Target, ribosome recycling factor from Buchnera aphidicola: MIKDILKKYKHKMKYCVNLFLKSILKIRTGRISPNILNEIYIDYYGVKTLISKISNILVKDSNTLKINAFDNSLNKLIEKSIIKSNLGLNPIIVNNSIIVPIPSLTQERRQELLKLTKQESEKYKILIRNLRRDVNNLIKKKLKNKIISENEEKLFQKKNQNFTDFYIDEINNNFLKKEKEIMSL

Starting binder, 63 residues: SKKEEEIEELREEQSEIINEFLEIPKELRGDDDGDEDDYDEAFDDFVAKMEAVDAKIEEVEAQ

The predicted pose of the binder on its target:
């Protein structure tokens, strides 16, 4: 009975850690993606055509996209369309490919992401501590109703604290991993 | 972008759901007289709300 409560709340705490992990994944790190260029069209023989449909857009490195047009004669047209899009991009044609440098993350933006990540980690730690409190209240109630002994109360409270510490540590460790990711940008 | 703004609004909604769960009064969460079912019901409602918003975010990201 009390062991079932502890197992159930371990699962609730794990769910909260998973919510935290999802929330920090949604915090953008500035990783570039071909999707930046998804809304750019060229005028291909009178037909508006997406550049993604006539080229292969690759991530060359952390700050650079590479566009390989299926038809090299389209390279100038693609280049002009990117410039005309007003995304602040300066494509360069090199060896029949188009190289698109992407501006890097500012220090101000990096500090914003660090602050947001820290705020998320603290919020989810509060959730886990709240669940610990609920379990401790249930354990105290079992003692009052003489379902468990005082020694059993102490044992179960210790197990509950160990679960709590484990999941708090999981949040802290994943916060540190995300922090390192943000700092390397 | 319009997608980024929509996702940010949904993330704000999730933050509000978390805050509401944390502010549930002790008597509803089974203070000295509450029971396990009251705690479970509050948590299950919280999970349902969070998962509903997650589904909306995934729809926006897929567009």
């Amino acid at each position: 009975m009390i062991k079932d409560i502890l197992k159930k709340y371990k699962h609730k705490m794990k769910y909260c850690v998973n919510l935290f992990l999802k929330s920090i994944l949604k915090i953008r790190t500035g990783r570039i993606s071909p999707n930046i260029l998804n809304e750019i069209y060229i005028d291909y023989y009178g037909v508006k055509t997406l550049i993604s449909k006539i080229s292969n857009i690759l991530v060359k490195d952390s700050n650079t996209l590479k566009i390989n047009a299926f038809d090299n004669s389209l390279n100038k047209l693609i280049e002009k369309s990117i410039i005309k899009s007003n995304l602040g991009l300066n494509p360069i044609i090199v060896n029949n490919s188009i190289i698109v440098p992407i501006p890097s993350l500012t220090q101000e933006r990096r500090q914003e992401l660090l602050k947001l990540t820290k705020q998320e980690s603290e919020k989810y730690k509060i959730l886990i501590r709240n669940l610990r409190r609920d379990v401790n209240n249930l354990i105290k109630k079992k003692l009052k109703n003489k379902i468990i002994s005082e020694n059993e109360e102490k044992l179960f409270q210790k197990k509950n604290q160990n679960f709590t510490d484990f999941y708090i540590d999981e949040i802290n460790n994943n916060f540190l991993k995300k922090e390192k990711e943000i700092m390397s940008l | 972008s319009k997608k980024e703004e929509e996702i940010e609004e949904l993330r704000e909604e999730q933050s509000e759901i978390i805050n509401e769960f944390l502010e549930i009064p002790k008597e509803l969460r089974g203070d000295d007289d509450g029971d396990e079912d009251d705690y479970d019901e509050a948590f299950d409602d919280f999970v349902a709300k969070m998962e509903a918003v997650d589904a909306k975010i995934e729809e926006v990201e897929a567009q």

The site lies on the target's helices, between I5 and I27 and between R109 and K141. It combines hydrophobic residues such as Y15, L19, L127 and L131 with many lysines. The binder meets it with two helices joined by a loop. Every structure here is computed, and every effect on binding comes from a prediction model's rating of the interface, not from measurement.

## Step 1: Positions 14 and 34

Binder Q14, in the first helix, has no lasting target contact, while G34, in the loop, hydrogen-bonds through its backbone to target K141. What do Q14E and G34D do?

The pair is predicted to be very harmful, and the model cannot place the binder reliably. The loop may need glycine's flexibility, though either substitution could be responsible.

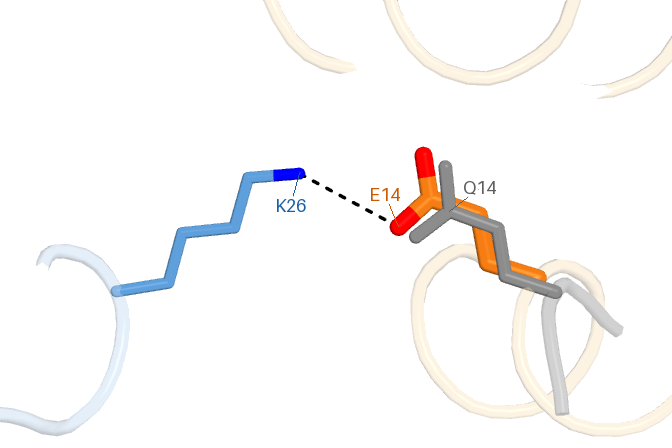
Q14E is shown with target K26, with the old side chain gray, the new one orange and target residues blue. In every panel, a dashed line is a polar contact in that particular model; the text follows the consensus of the predictions, so the two can differ.

## Step 2: Positions 40, 46 and 51

In the binder's second helix, D40 forms salt bridges with target K8 and K12, F46 rests against target L19 and L127, and E51 grazes target Y15. How do D40E, F46H and E51K fare?

They score far below the current lead, the starting design, with no dependable pose. Polar histidine may suit the leucines poorly, and an added lysine may be unwelcome on this positive surface.

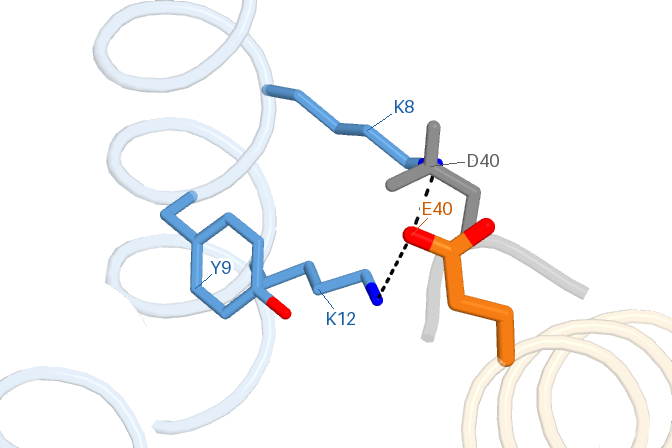
D40E is shown with target K8, Y9 and K12.

## Step 3: Positions 22 and 33

Binder L22, in the first helix, nestles against target I126, L127 and N130, and loop residue D33 brushes target K141. What follows from L22F and D33L?

Binding is predicted to be severely impaired, and the placement becomes uncertain. The ring may crowd leucine's space, or the loop may miss its negative charge.

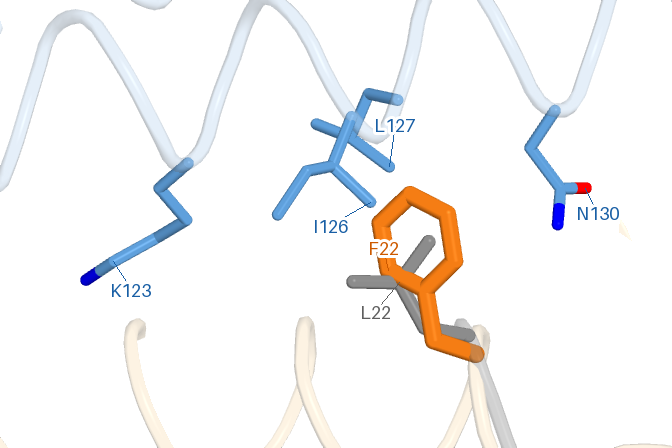
L22F, laid onto the earlier pose, is shown with target K123, I126, L127 and N130.

## Step 4: Positions 39 and 40

Binder Y39, in the second helix, lies against target D134 and L138, and its neighbor D40 pairs with target K8 and K12. What is the effect of Y39F and D40L?

The variant underperforms badly in silico and has no trustworthy pose. A hydroxyl and a charge vanish together, plausibly a poor match for these charged surroundings.

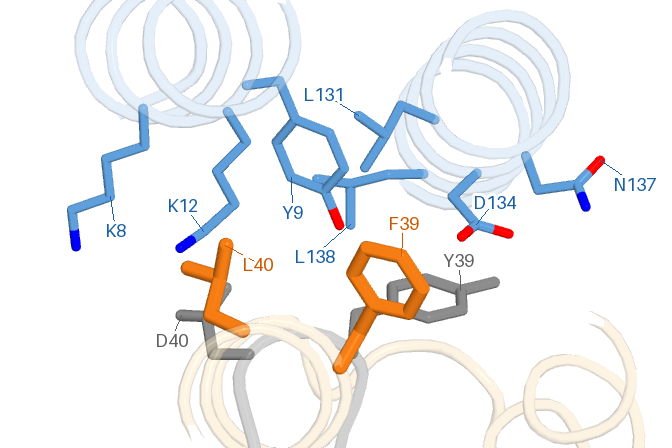
Y39F and D40L are shown with target K8, Y9, K12, L131, D134, N137 and L138.

## Step 5: Positions 4, 22 and 36

Binder E4, early in the first helix, has no regular partner, and L22 touches target I126, L127 and N130. Binder E36, in the second helix, touches target I5 and L138 and forms a salt bridge with K8. Where do E4M, L22F and E36S lead?

The result is inferior by the score, and the binder shifts. Its M4 reaches target R109, F22 trades target I126 for L131, and S36 holds no lasting contact. The bulkier ring and the lost glutamate contacts are both possible causes.

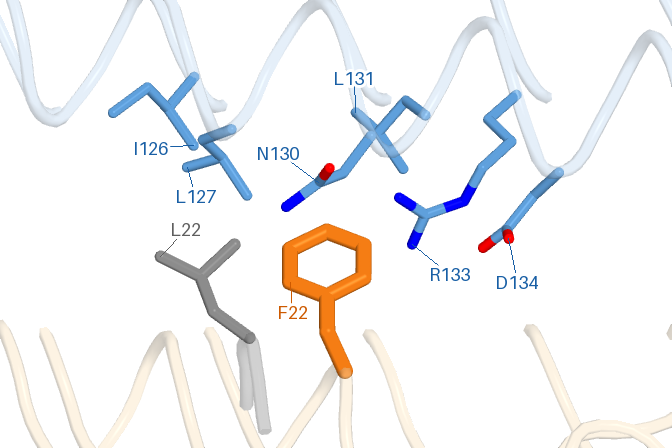
L22F is shown with target I126, L127, N130, L131, R133 and D134.

## Step 6: Positions 4 and 39

Binder E4 is free of regular contacts, while Y39 leans on target D134 and L138. How do E4A and Y39F compare with the current lead?

They score far below it. Binder F39 keeps target D134 but exchanges L138 for L131, and binder I18 loses target L127. Since A4 also has no steady partner, the missing hydroxyl is the likelier cause, perhaps because it helps position the ring.

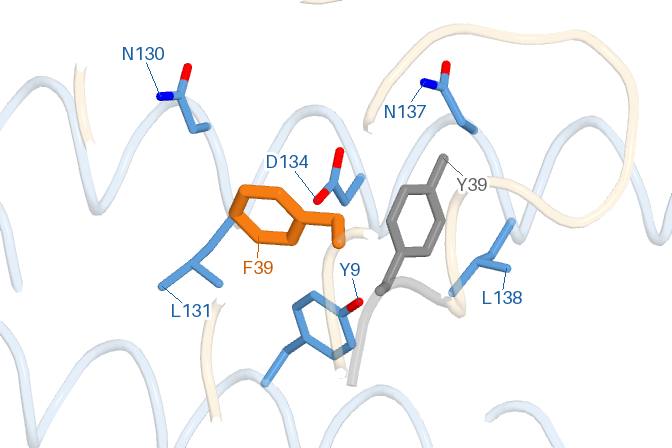
Y39F is shown with target Y9, N130, L131, D134, N137 and L138.

## Step 7: Positions 18, 47 and 51

Binder I18, in the first helix, sits against target K123, Y124 and L127. Binder V47, in the second, touches target Y15, which E51 only skims. What do I18M, V47A and E51A change?

The set is predicted to be harmless but brings no gain, so it is dropped. All three positions keep their partners, suggesting some freedom in side-chain shape. Binder E36 loses target I5 and K8, while binder N19 gains a hydrogen bond to target K123.

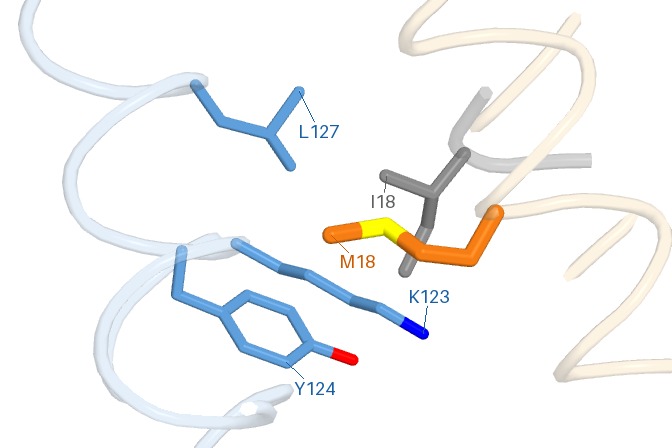
I18M is shown with target K123, Y124 and L127.

## Step 8: Positions 39 and 51

Binder Y39 contacts target D134 and L138, and E51 lies at the edge of target Y15. What comes of Y39F with E51D?

The pair is predicted to be strongly harmful. Binder D51 gains a hydrogen bond to target Y15, but F39 again leaves target L138, now touching Y9, L131 and D134. Binder I18 again loses target L127. The repeated pattern points toward Y39F.

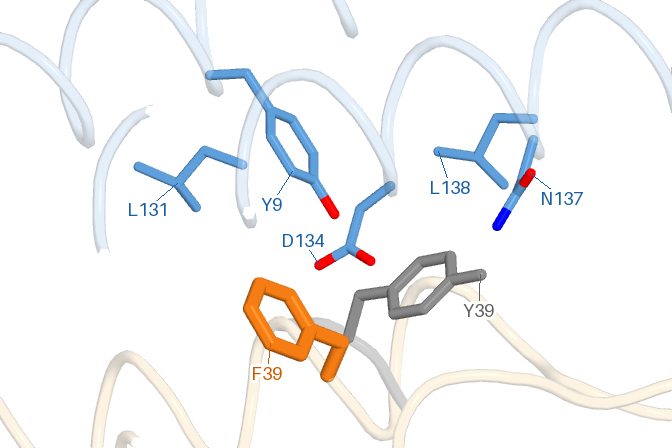
Y39F is shown with target Y9, L131, D134, N137 and L138.

## Step 9: Positions 7, 21 and 51

In the binder's first helix, I7 has no settled contact and F21 touches target L127. Binder E51 just reaches target Y15. How does the design respond to I7W, F21Y and E51D?

It outperforms the start in silico and becomes the current lead, carrying all three forward. Binder W7 lies against target K26, Y21 keeps target L127, and D51 hydrogen-bonds to target Y15. Tryptophan's broad ring suits the hydrocarbon stretch of a lysine, though the credit cannot be divided. The presence of E51D here deepens the suspicion of Y39F in step 8.

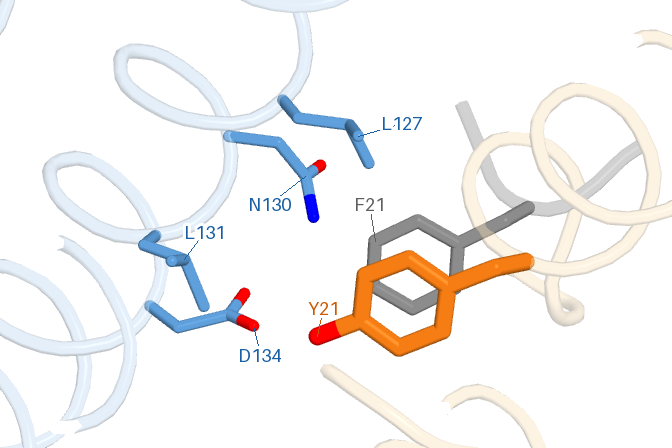
F21Y is shown with target L127, N130, L131 and D134.

## Step 10: Positions 11, 47 and 54

Binder R11, in the first helix, now hydrogen-bonds to the backbone of target S23 and pairs with target E120. In the second helix, V47 touches target Y15, and D54 forms salt bridges with target K22 and K26. What happens with R11N, V47A and D54N?

The variant scores level with the current lead, which stays. Binder N54 only brushes target L19 and K22, but binder N11 and Q14 hydrogen-bond to target K26, and the backbone of A47 to target Y15. These bonds may offset the lost salt bridges.

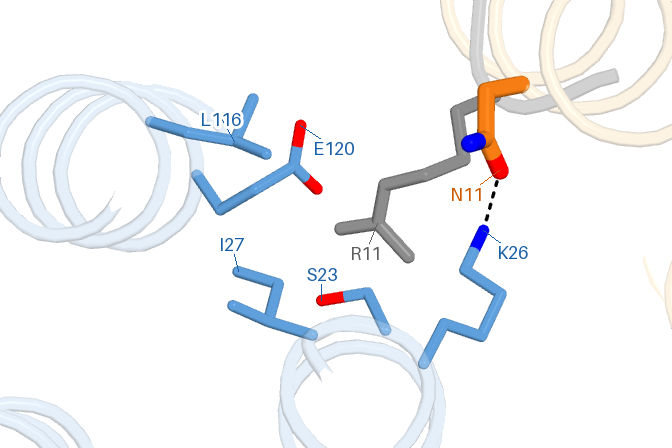
R11N is shown with target S23, K26, I27, L116 and E120.

## Step 11: Positions 31, 43 and 58

Binder D31, in the loop, has no fixed partner. In the second helix, F43 fits among target K12, C16 and L131, and E58 pairs with target K26. What do D31W, F43L and E58K bring?

They are predicted to impair binding greatly, leaving no credible pose. Leucine may underfill the ring's space, and a lysine facing target K26 would turn attraction into repulsion.

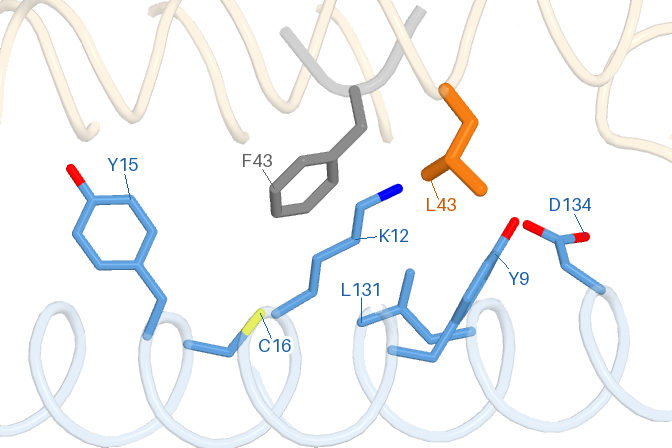
F43L is shown with target Y9, K12, Y15, C16, L131 and D134.

## Step 12: Positions 47 and 54

Binder V47 touches target Y15, and D54 pairs with target K22 and K26. What is the result of V47A and D54E?

The pair is predicted to be helpful, and both enter the current lead. Binder A47 still touches target Y15 and adds a backbone hydrogen bond to it. Binder E54 lies along target K22 and keeps the salt bridge to K26, while binder Y39 gains a hydrogen bond to target N137. Alanine may let Y15 approach more closely, but it brought no gain in steps 7 and 10, so the longer acid or the combination may matter.

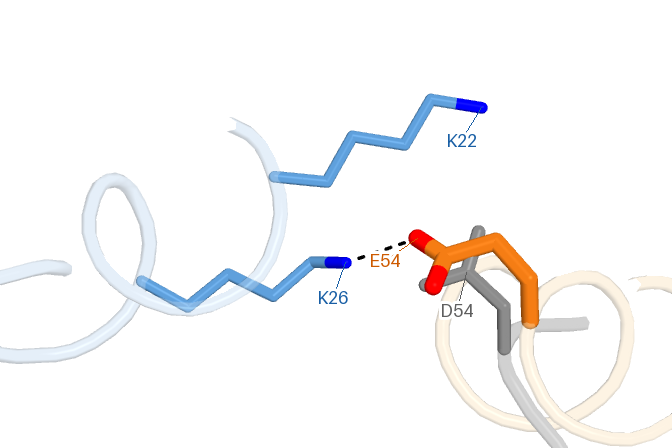
D54E is shown with target K22 and K26.

## Step 13: Positions 11, 40 and 43

Binder R11 now rests on target L116, D40 pairs with target K8 and K12, and F43 contacts target K12, Y15, C16 and L131. How do R11N, D40P and F43H turn out?

The variant is far inferior by the score and cannot be placed with confidence. R11N was tolerated in step 10, so suspicion falls on proline, which removes a charge and can kink a helix, and on polar histidine in a largely hydrophobic spot.

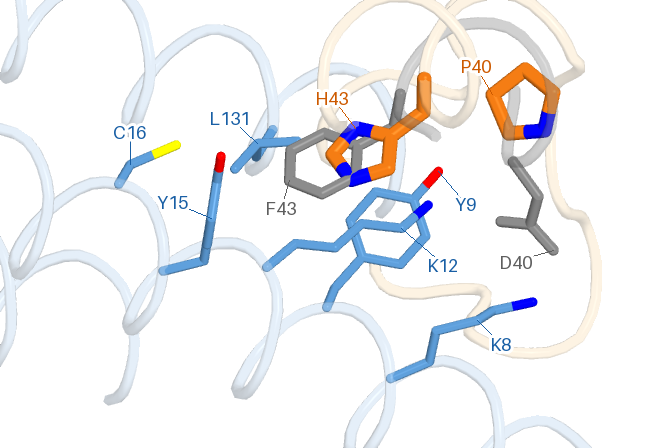
F43H and D40P, laid onto the earlier pose, are shown with target K8, Y9, K12, Y15, C16 and L131.

## Step 14: Positions 11 and 29

Binder R11 touches target L116. Binder R29, late in the first helix, hydrogen-bonds to target N130, pairs with D134, and touches N137 and the like-charged R133. What difference do R11K and R29S make?

Predicted binding is about unchanged, and neither is kept. Binder K11 skims target S23 and E120, and the backbone of S29 hydrogen-bonds to target K141. The binder's own K26 takes over the salt bridge to target D134, which may cover for the missing arginine.

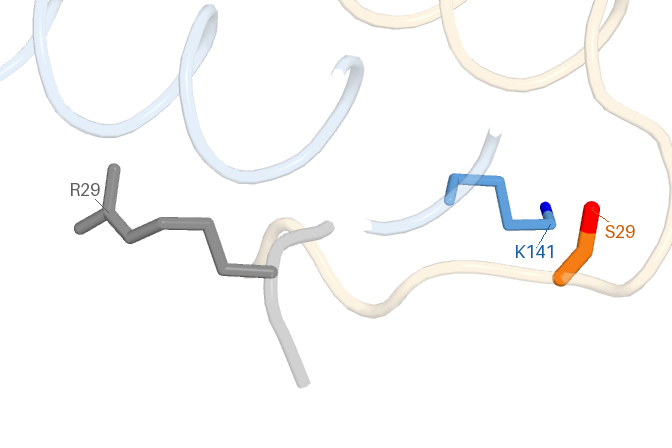
R29S is shown with target K141, with the old binder laid onto the new pose.

## Step 15: Positions 29 and 43

Binder R29 engages target N130, R133, D134 and N137, while F43 sits among target K12, Y15, C16 and L131. What about R29K with F43M?

This scores far below the current lead, with no reliable placement. Because position 29 accepted serine, F43M is the stronger suspect: flexible methionine may not replace a flat, rigid ring.

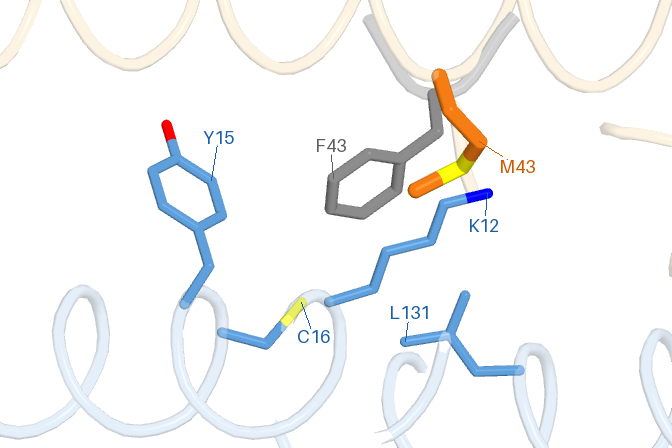
F43M, laid onto the earlier pose, is shown with target K12, Y15, C16 and L131.

## Step 16: Positions 11 and 36

Binder R11 lies on target L116, and E36 touches target I5 and L138 while pairing with K8. What do R11K and E36Y yield?

The pair underperforms in silico and is not kept. Binder K11 forms a salt bridge with target E120, while Y36 touches target I5 and K8 but loses L138 and the salt bridge. R11K was tolerated in step 14, which implicates E36Y. The salt bridge may not be the whole explanation, since step 7 lost it without penalty.

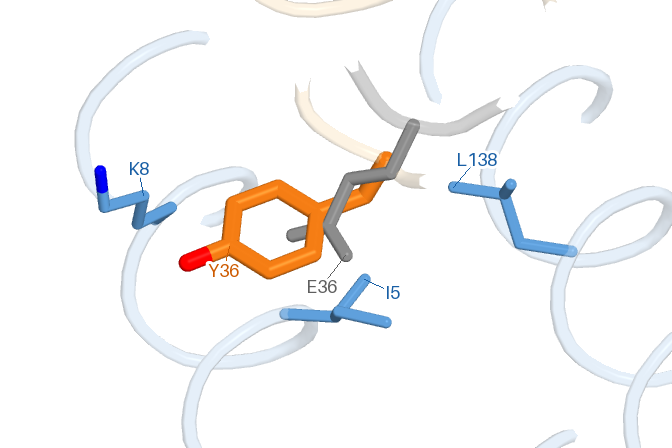
E36Y is shown with target I5, K8 and L138.

## The resulting design

The best design comes from step 12 and carries I7W, F21Y, V47A, E51D and D54E. It scores far above the start, with a confidently predicted interface.

Final binder: SKKEEEWEELREEQSEIINEYLEIPKELRGDDDGDEDDYDEAFDDFAAKMDAVEAKIEEVEAQ

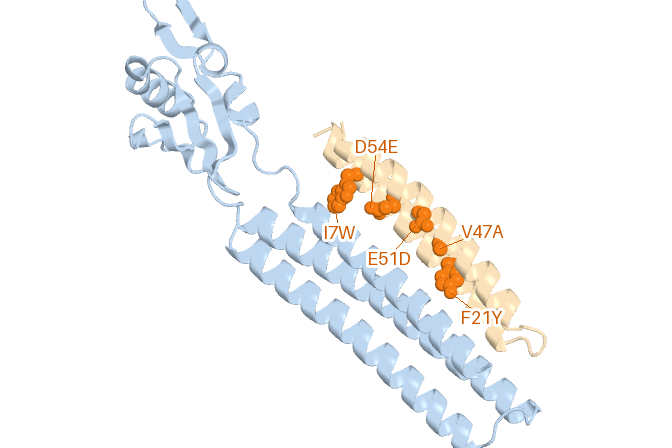
The whole final complex is shown with the target pale blue, the binder pale orange and the side chains that differ from the start as orange spheres.

The predictions favor a hydrophobic center, with binder I18, Y21, L22 and F46 around target L127, M50 on target L19, and F43 among target K12, Y15, C16 and L131. Around it, they favor acids at binder positions 36, 40 and 54, facing target K8, K12 and K26, and tyrosine at 39, beside target D134, N137 and L138. The improved designs also place a large ring at binder position 7 against target K26 and aspartate at 51 beside target Y15, joined in the best by alanine at 47. Binder positions 11, 18 and 29 appear more adaptable.

The predictions argue against replacing binder F43, D40 or E36, removing the hydroxyl of Y39, enlarging L22 to phenylalanine, or adding lysines at 51 or 58 on this lysine-rich face. Every substitution was tested alongside others, so these preferences remain inferences.